Interviewer: The target is ADP-ribosylation factor-like protein 3: MGEVQKGLFSVIQKLKGSTEQELRIVLLGLDNAGKTTLLKKLASEDVNTITPTQGFNIKSVASNGMKLNVWDIGGQRKIRPFWKKYLENTDLLIYVIDSADKKRFEETGQELSELIEEENLKGVPVLIFANKQDLVSAAPASEIAEGLNLHTYRDREWQIQACSALSGEGVQDGMNWICNNIVNKKK

The starting design is a 67-residue minibinder: SEEEEEEEERKREIDQLIDQFMEAHKMYMAAERALKQGKDPKKNKKKLKIYMEKMQEINRRMAKALQ

Structure prediction before any mutation:
Amino acid sequence: MGEVQKGLFSVIQKLKGSTEQELRIVLLGLDNAGKTTLLKKLASEDVNTITPTQGFNIKSVASNGMKLNVWDIGGQRKIRPFWKKYLENTDLLIYVIDSADKKRFEETGQELSELIEEENLKGVPVLIFANKQDLVSAAPASEIAEGLNLHTYRDREWQIQACSALSGEGVQDGMNWICNNIVNKKK
Amino acid sequence: SEEEEEEEERKREIDQLIDQFMEAHKMYMAAERALKQGKDPKKNKKKLKIYMEKMQEINRRMAKALQ
């Protein structure tokens, strides 16, 4: 009884532990914000999971015993009206901003504001990557947060993370925020 | 106008391609989960290939429609 029962219990625990928690993450932002580079950087930390796409960039990232399915849909003006079709069952919105493209801050702020009001994103956490901080002209993340009025977000968890998708700096800090604020709450 | 009709048709095509892509991806993920569970390996490996190719074709059509 002891060794057989202990062995069966261990098998049951492994099955529960091997069932990865899957999160659906939608990656949005204007064209040229660096979404594709960021997605590749996120995926390079763990590539044990097959990703099925070459156009719509869907990458699976394993982190802290869970599988993050990240959907990079594109950010050109013609595709933006269709962003809302991808929002059903979203666990996290990642919104990417080119911190050095100051002439488009109003444009990207309008797009983010419209996204936040979508019914399918009600209560959904938002991680904003202030990307391209490797560029001298990049605005600080605090300046971007102020311009986006992020302090007015009362109905959801949010964070802004300075990063460079090119160098990888700051990207892991964003992943840590996801794990601490999204994965732990779902448990 | 003719331009408005072409734009509406293009929007309808994009909308349909998105629906088809999301369905193909759903089927791909189901086959992937079945393989991890050891179910019908030959059948599900074939499904992975079919739906991967379908998603790639849809992506090509999407890229053309967005030009």
């Amino acid at each position: 009884m002891g060794e057989v029962q202990k062995g069966l219990f261990s098998v049951i625990q492994k099955l529960k532990g091997s069932t990865e928690q899957e999160l659906r993450i939608v990656l949005l932002g204007l064209d040229n914000a660096g979404k594709t580079t960021l997605l590749k950087k996120l995926a390079s930390e763990d590539v044990n999971t097959i990703t099925p796409t070459q156009g719509f960039n869907i990458k699976s990232v394993a982190s802290n015993g869970m599988k993050l399915n990240v959907w990079d849909i594109g950010g050109q003006r013609k595709i933006r009206p269709f962003w809302k079709k991808y929002l059903e069952n979203t666990d996290l919105l990642i919104y990417v901003i080119d911190s050095a493209d100051k002439k488009r801050f109003e444009e990207t702020g309008q797009e983010l504001s419209e996204l936040i009001e979508e019914e399918n994103l009600k209560g959904v956490p938002v991680l904003i990557f202030a990307n391209k901080q490797d560029l001298v002209s990049a605005a600080p993340a605090s300046e971007i947060a102020e311009g986006l009025n992020l302090h007015t977000y009362r109905d959801r968890e949010w964070q802004i993370q300075a990063c460079s998708a090119l160098s990888g700096e700051g990207v892991q800090d964003g992943m840590n925020w996801i794990c601490n604020n999204i994965v732990n709450k779902k448990k | 106008s003719e331009e408005e009709e072409e734009e509406e048709e293009r929007k309808r095509e994009i909308d349909q391609l998105i629906d088809q892509f999301m369905e193909a991806h759903k089927m791909y993920m189901a086959a992937e989960r079945a393989l991890k569970q050891g179910k019908d390996p030959k059948k599900n490996k074939k499904k992975l290939k079919i739906y991967m190719e379908k998603m790639q074709e849809i992506n090509r059509r999407m890229a053309k429609a967005l030009q």

Where do they meet?

Designer: Every structure and outcome here is computed, not measured. The binder's first helix lies across the target's aromatic F56, W71, F82 and Y86, with salt bridges to target K67 and K85. Its second helix reaches target F56, K78 and I79. Residues are the binder's unless I assign them to the target.

Interviewer: What do D15Q, M29T, M52T and M55L do?

Designer: This mutant is inferior to the start by the score. It has no reliable pose, though neutral glutamine cannot keep D15's salt bridge to target K85. The replaced methionines only graze the target.

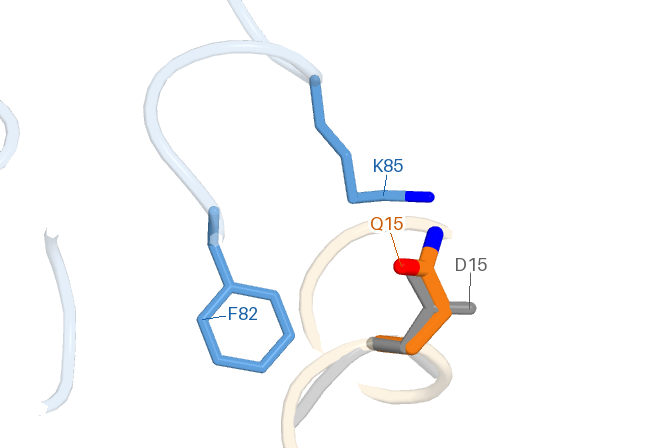
D15Q is overlaid on the earlier pose near target F82 and K85, with the old side chain gray, the new orange and target residues blue. Each close-up shows one of several predicted models, with close polar atoms joined by dashes; a bond that most other predictions lack is treated as absent in the text.

Interviewer: And I18L, Y28F and N59V?

Designer: I expect a far weaker binder than the start. Originally I18 rests against target F82, K85 and Y86, Y28 meets target I50, and N59 hydrogen-bonds to the target's F56 backbone. Valine's side chain cannot make that bond, but the new placement is too uncertain to assign blame.

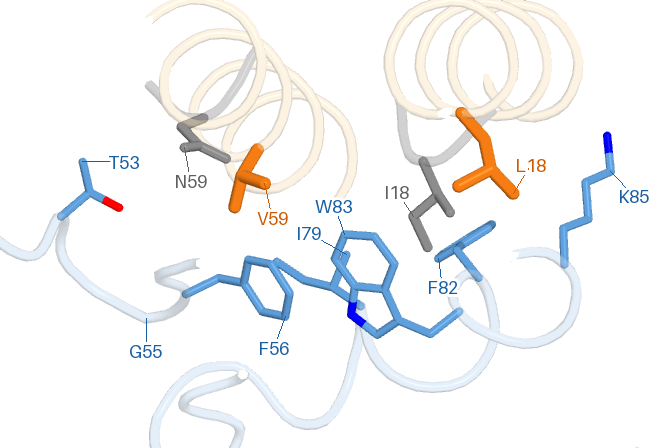
N59V and I18L appear with target G55, F56, F82 and K85.

Interviewer: What about I14F, I18F and H25I?

Designer: By the score, it is far inferior to the start. Both isoleucines touch target F82, while H25 meets target I58 and W71. The added rings may crowd target F82, though no dependable pose confirms it.

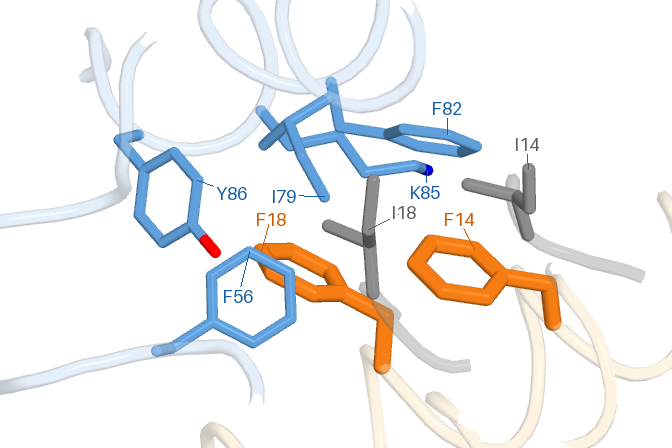
I18F and I14F are shown with target F82, K85 and Y86.

Interviewer: How do F21I, M29L, M52T and A63Q fare?

Designer: The mutant is superior by the score and becomes the running best. The smaller I21 keeps target F56 and W71 but gives up target I58. Q63 gains contact with target Q54, and M22 with target W71. L29 only brushes the surface, and T52 has no lasting contact. Trimming position 21 may let neighbors settle closer, but no substitution is isolated.

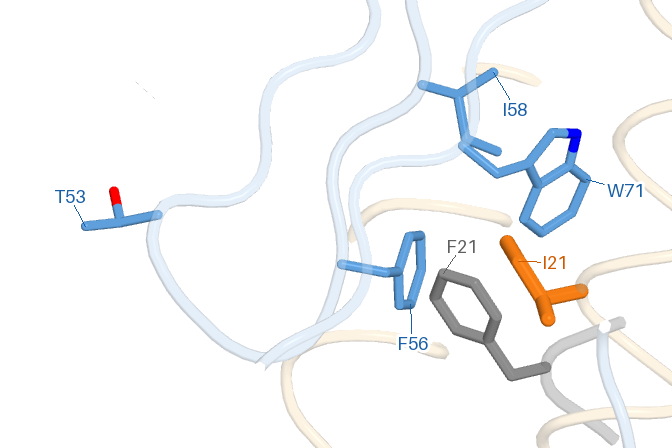
F21I appears with target F56, I58 and W71.

Interviewer: On that background, M22H and I58A?

Designer: A weaker binder is expected. H22 keeps target W71 and hydrogen-bonds to the target's K85 backbone, but loses methionine's packing against target Y86, perhaps a poor trade. Position 58 makes no steady contact either way.

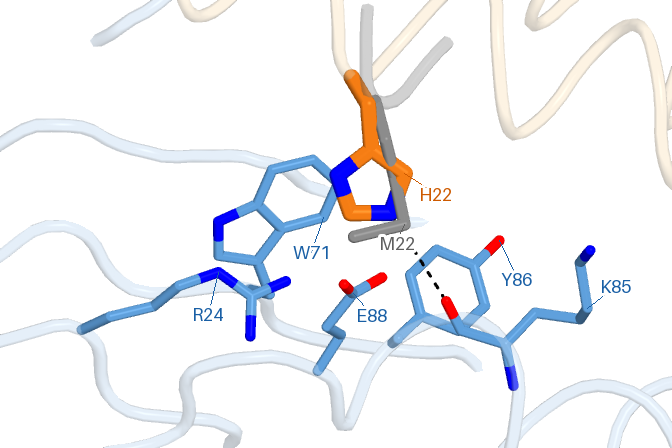
M22H is shown with target W71, K85 and Y86.

Interviewer: And I14F, M22Y and Q63H?

Designer: That is inferior by the score. F14 keeps target F82, H63 adds a hydrogen bond to target Q54, and Y22 hydrogen-bonds to target R24 and nearby backbone. Yet packing against target Y86 disappears again, suggesting that polar bonds do not replace it.

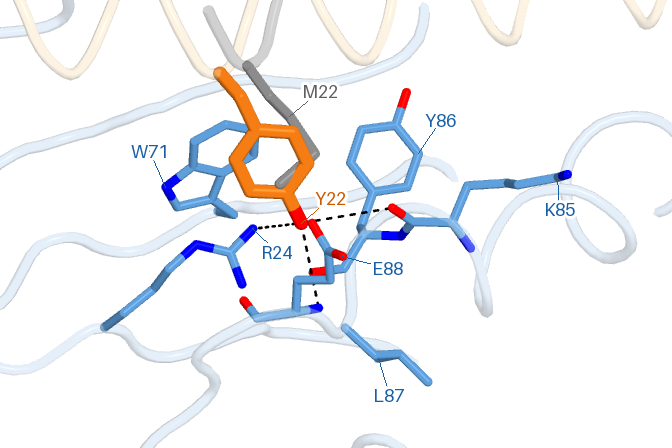
M22Y appears with target R24, W71, Y86 and E88.

Interviewer: What of I14L, D15A and N59L?

Designer: I expect a much weaker binder. The leucines retain contact with target F82 and F56, respectively. A15 still touches target K85 but forfeits the salt bridge, with little nonpolar surface to compensate, and I21 leaves target F56. Either loss may contribute.

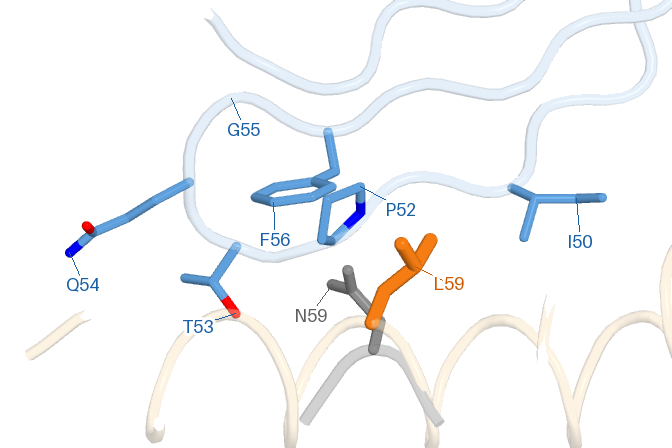
N59L is shown with target T53, G55 and F56.

Interviewer: Suppose I14L comes with M62R?

Designer: The pair is far inferior by the score, with no trustworthy pose. Beforehand, I14 touches target F82 and M62 grazes target Y86. Arginine's charge may be hard to accommodate in this aromatic neighborhood.

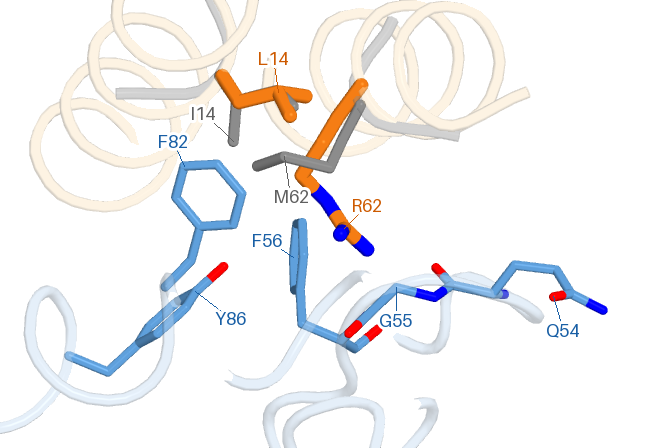
M62R and I14L are overlaid on the earlier pose near target F56, F82 and Y86.

Interviewer: And I18D with H25W?

Designer: Far weaker binding is predicted, and the placement is unresolved. Aspartate probably suffers where I18 nestles against target F82 and Y86, since burying charge is costly. Tryptophan also adds bulk where H25 meets target I58 and W71.

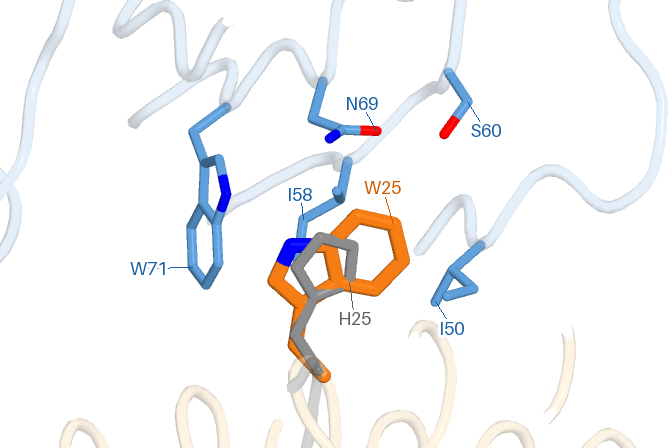
H25W is overlaid on the earlier pose near target I58, N69 and W71.

Interviewer: What happens with K11Y and Q37R?

Designer: This is expected to be a stronger binder, so both carry forward. Y11 contacts target F82 as lysine does, but a ring may suit that aromatic partner better. Position 37 has no steady contact before or after, although its contribution cannot be excluded.

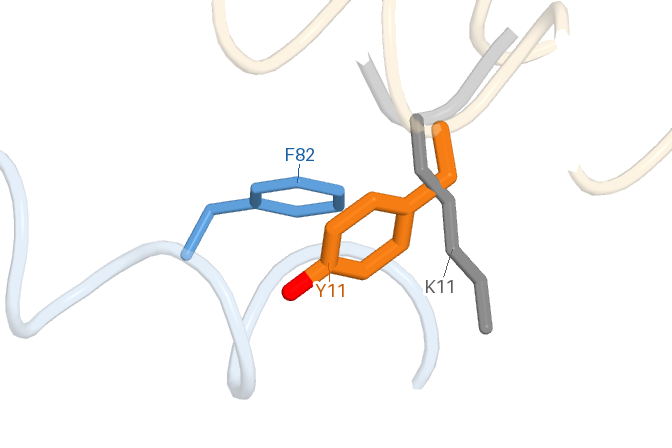
K11Y appears with target F82.

Interviewer: How about D19H, E32R and M55F?

Designer: By the score, it is far inferior to the running best. The salt bridges from D19 to target K85 and from E32 to target K67 vanish, and R32 hydrogen-bonds to target S60 instead. F55 keeps target I50, while I21 loses target W71. Removing acids opposite lysines is a plausible cause.

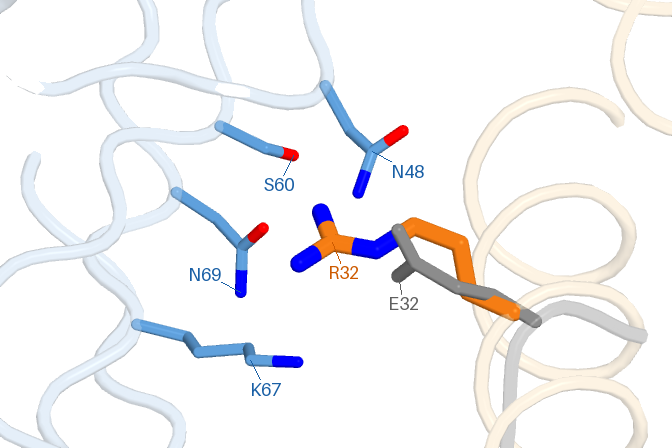
E32R is shown with target S60, K67 and N69.

Interviewer: And H25W, K47L and Q63M?

Designer: The prediction is a weaker binder. W25 adds target N69 to histidine's contacts, M63 keeps target Q54, and position 47 stays off the interface. However, I21, M22 and M55 lose target W71, R24 and I50, respectively, so the larger ring may disturb surrounding packing.

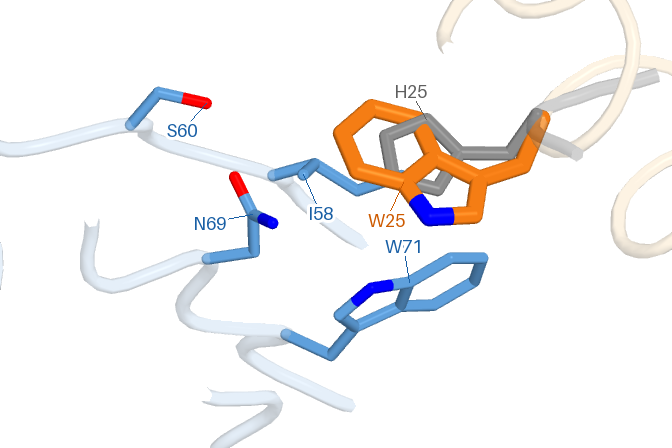
H25W appears with target I58, N69 and W71.

Interviewer: What do Y11F, D19Q, I21L and L29E give?

Designer: A mutant far inferior by the score. F11 keeps target F82, and E29 trades packing against target N69 for a salt bridge to target K67. But the binder shifts, Q19 lacks the bridge to target K85, and both L21 and H25 lose target W71. The new charge pair apparently cannot offset these changes.

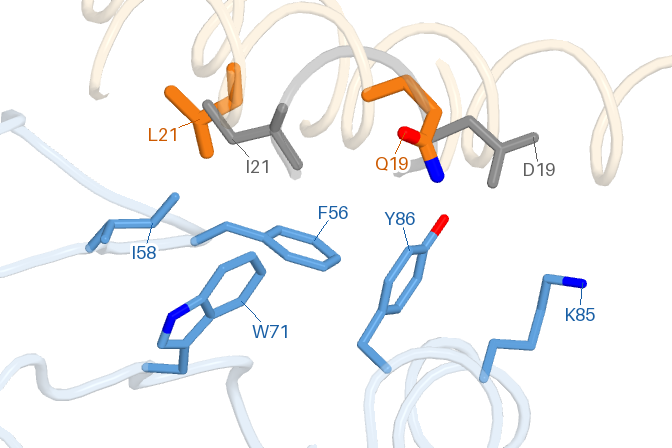
I21L and D19Q are shown with target F56, W71 and K85.

Interviewer: And D15L, K36R and I50M?

Designer: I expect a stronger binder, and this becomes the running best. L15 lies against target F82 as well as K85, although positions 15 and 19 both lose their salt bridges. Leucine may repay that with nonpolar surface that alanine and glutamine lack. R36 gains a bridge to target E22 while nearing the like-charged target K67. M50 makes no steady contact.

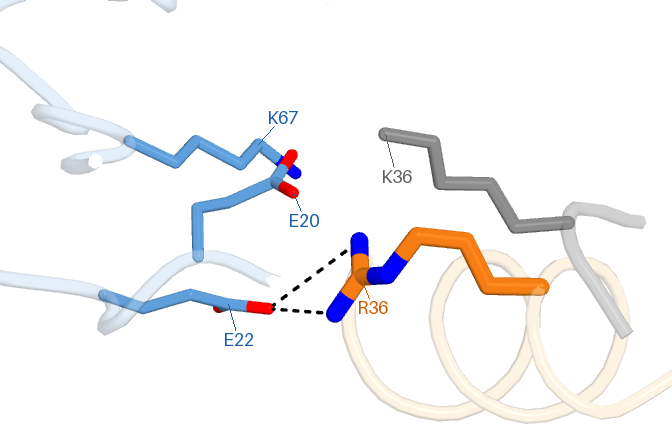
K36R appears with target E20, E22 and K67.

Interviewer: What about L15A, L29E and E32K?

Designer: That is far inferior by the score, and no convincing pose emerges. Alanine probably sacrifices L15's reach to target F82, E29 puts charge where leucine meets target N69, and K32 reverses the charge facing target K67.

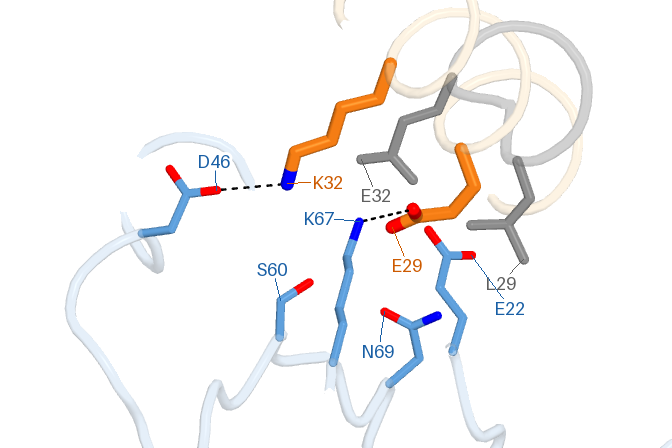
L29E and E32K are shown with target E22, K67 and N69.

Interviewer: And I18Y, L29D and Q63S?

Designer: Much weaker binding is expected, again without a reliable placement. Tyrosine may overfill I18's space by target F82 and Y86, and aspartate replaces the leucine against target N69. Q63 only skims target Q54 beforehand.

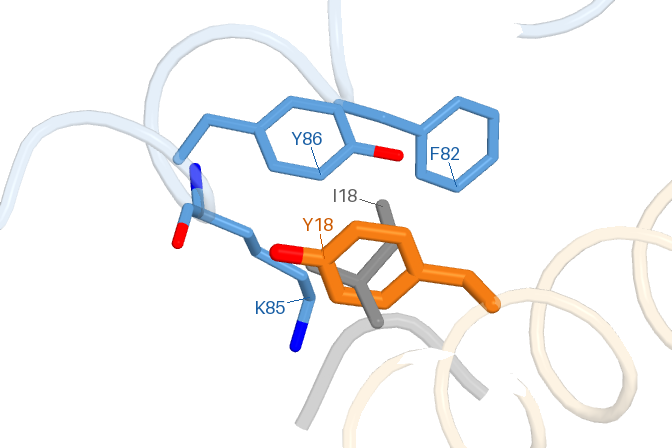
I18Y appears with target F82, K85 and Y86.

Interviewer: How do E9A, K26P and R36K fare?

Designer: The mutant is superior by the score, and all are kept. Positions 9 and 26 have no steady contacts, K36 gives up the bridge to target E22 and grazes target E20, and binder I58 gains target F56. These contacts do not clearly explain the gain, especially as proline usually strains a helix.

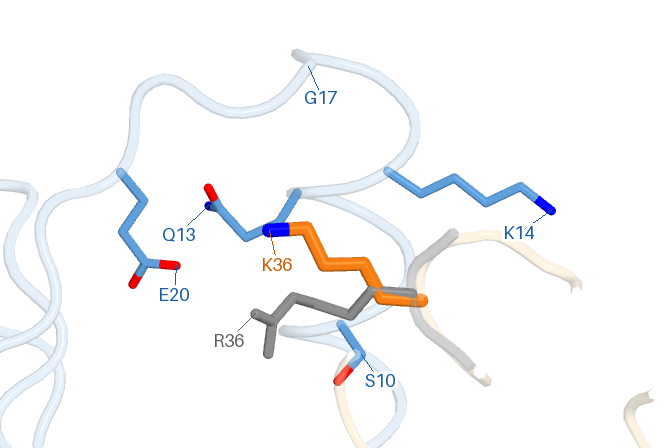
R36K is shown near target K14, G17 and E20, with the old binder overlaid on the new pose.

Interviewer: Which design is best overall?

Designer: That last mutant, far superior to the start by the score and with a confidently predicted interface: SEEEEEEEARYREILQLIDQIMEAHPMYLAAERALKRGKDPKKNKKKLKMYTEKMQEINRRMQKALQ

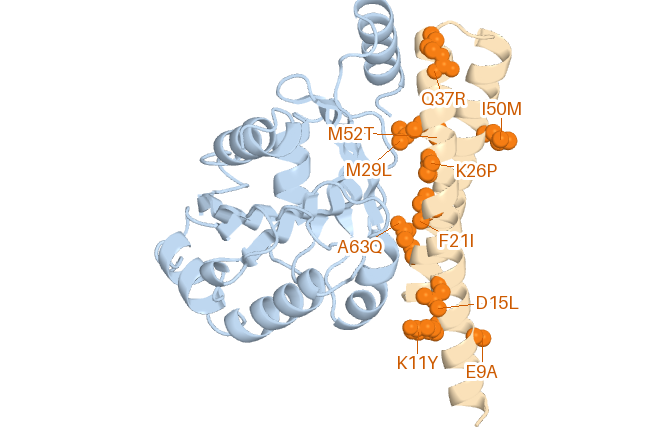
The whole final complex shows the target pale blue, the binder pale orange and side chains that differ from the start as orange spheres.

Interviewer: What does this target want from a binder?

Designer: The predictions favor a largely nonpolar helical face. Aromatic Y11 and aliphatic I14, L15 and I18 surround target F82. Compact I21, flexible M22 and the modest ring of H25 cover target W71, with M22 also reaching target Y86. L29 meets target N69, and acidic E32 pairs with target K67. From the second helix, I58, polar N59 and M62 gather on target F56, while L66 meets target I79.

Because substitutions come in groups, the cautions are inferences. The predictions disfavor bigger rings at 14, 18 and 25, polar rings at 22, charge at 18, 29 and 62, aliphatic replacements for N59, and a positive residue at 32.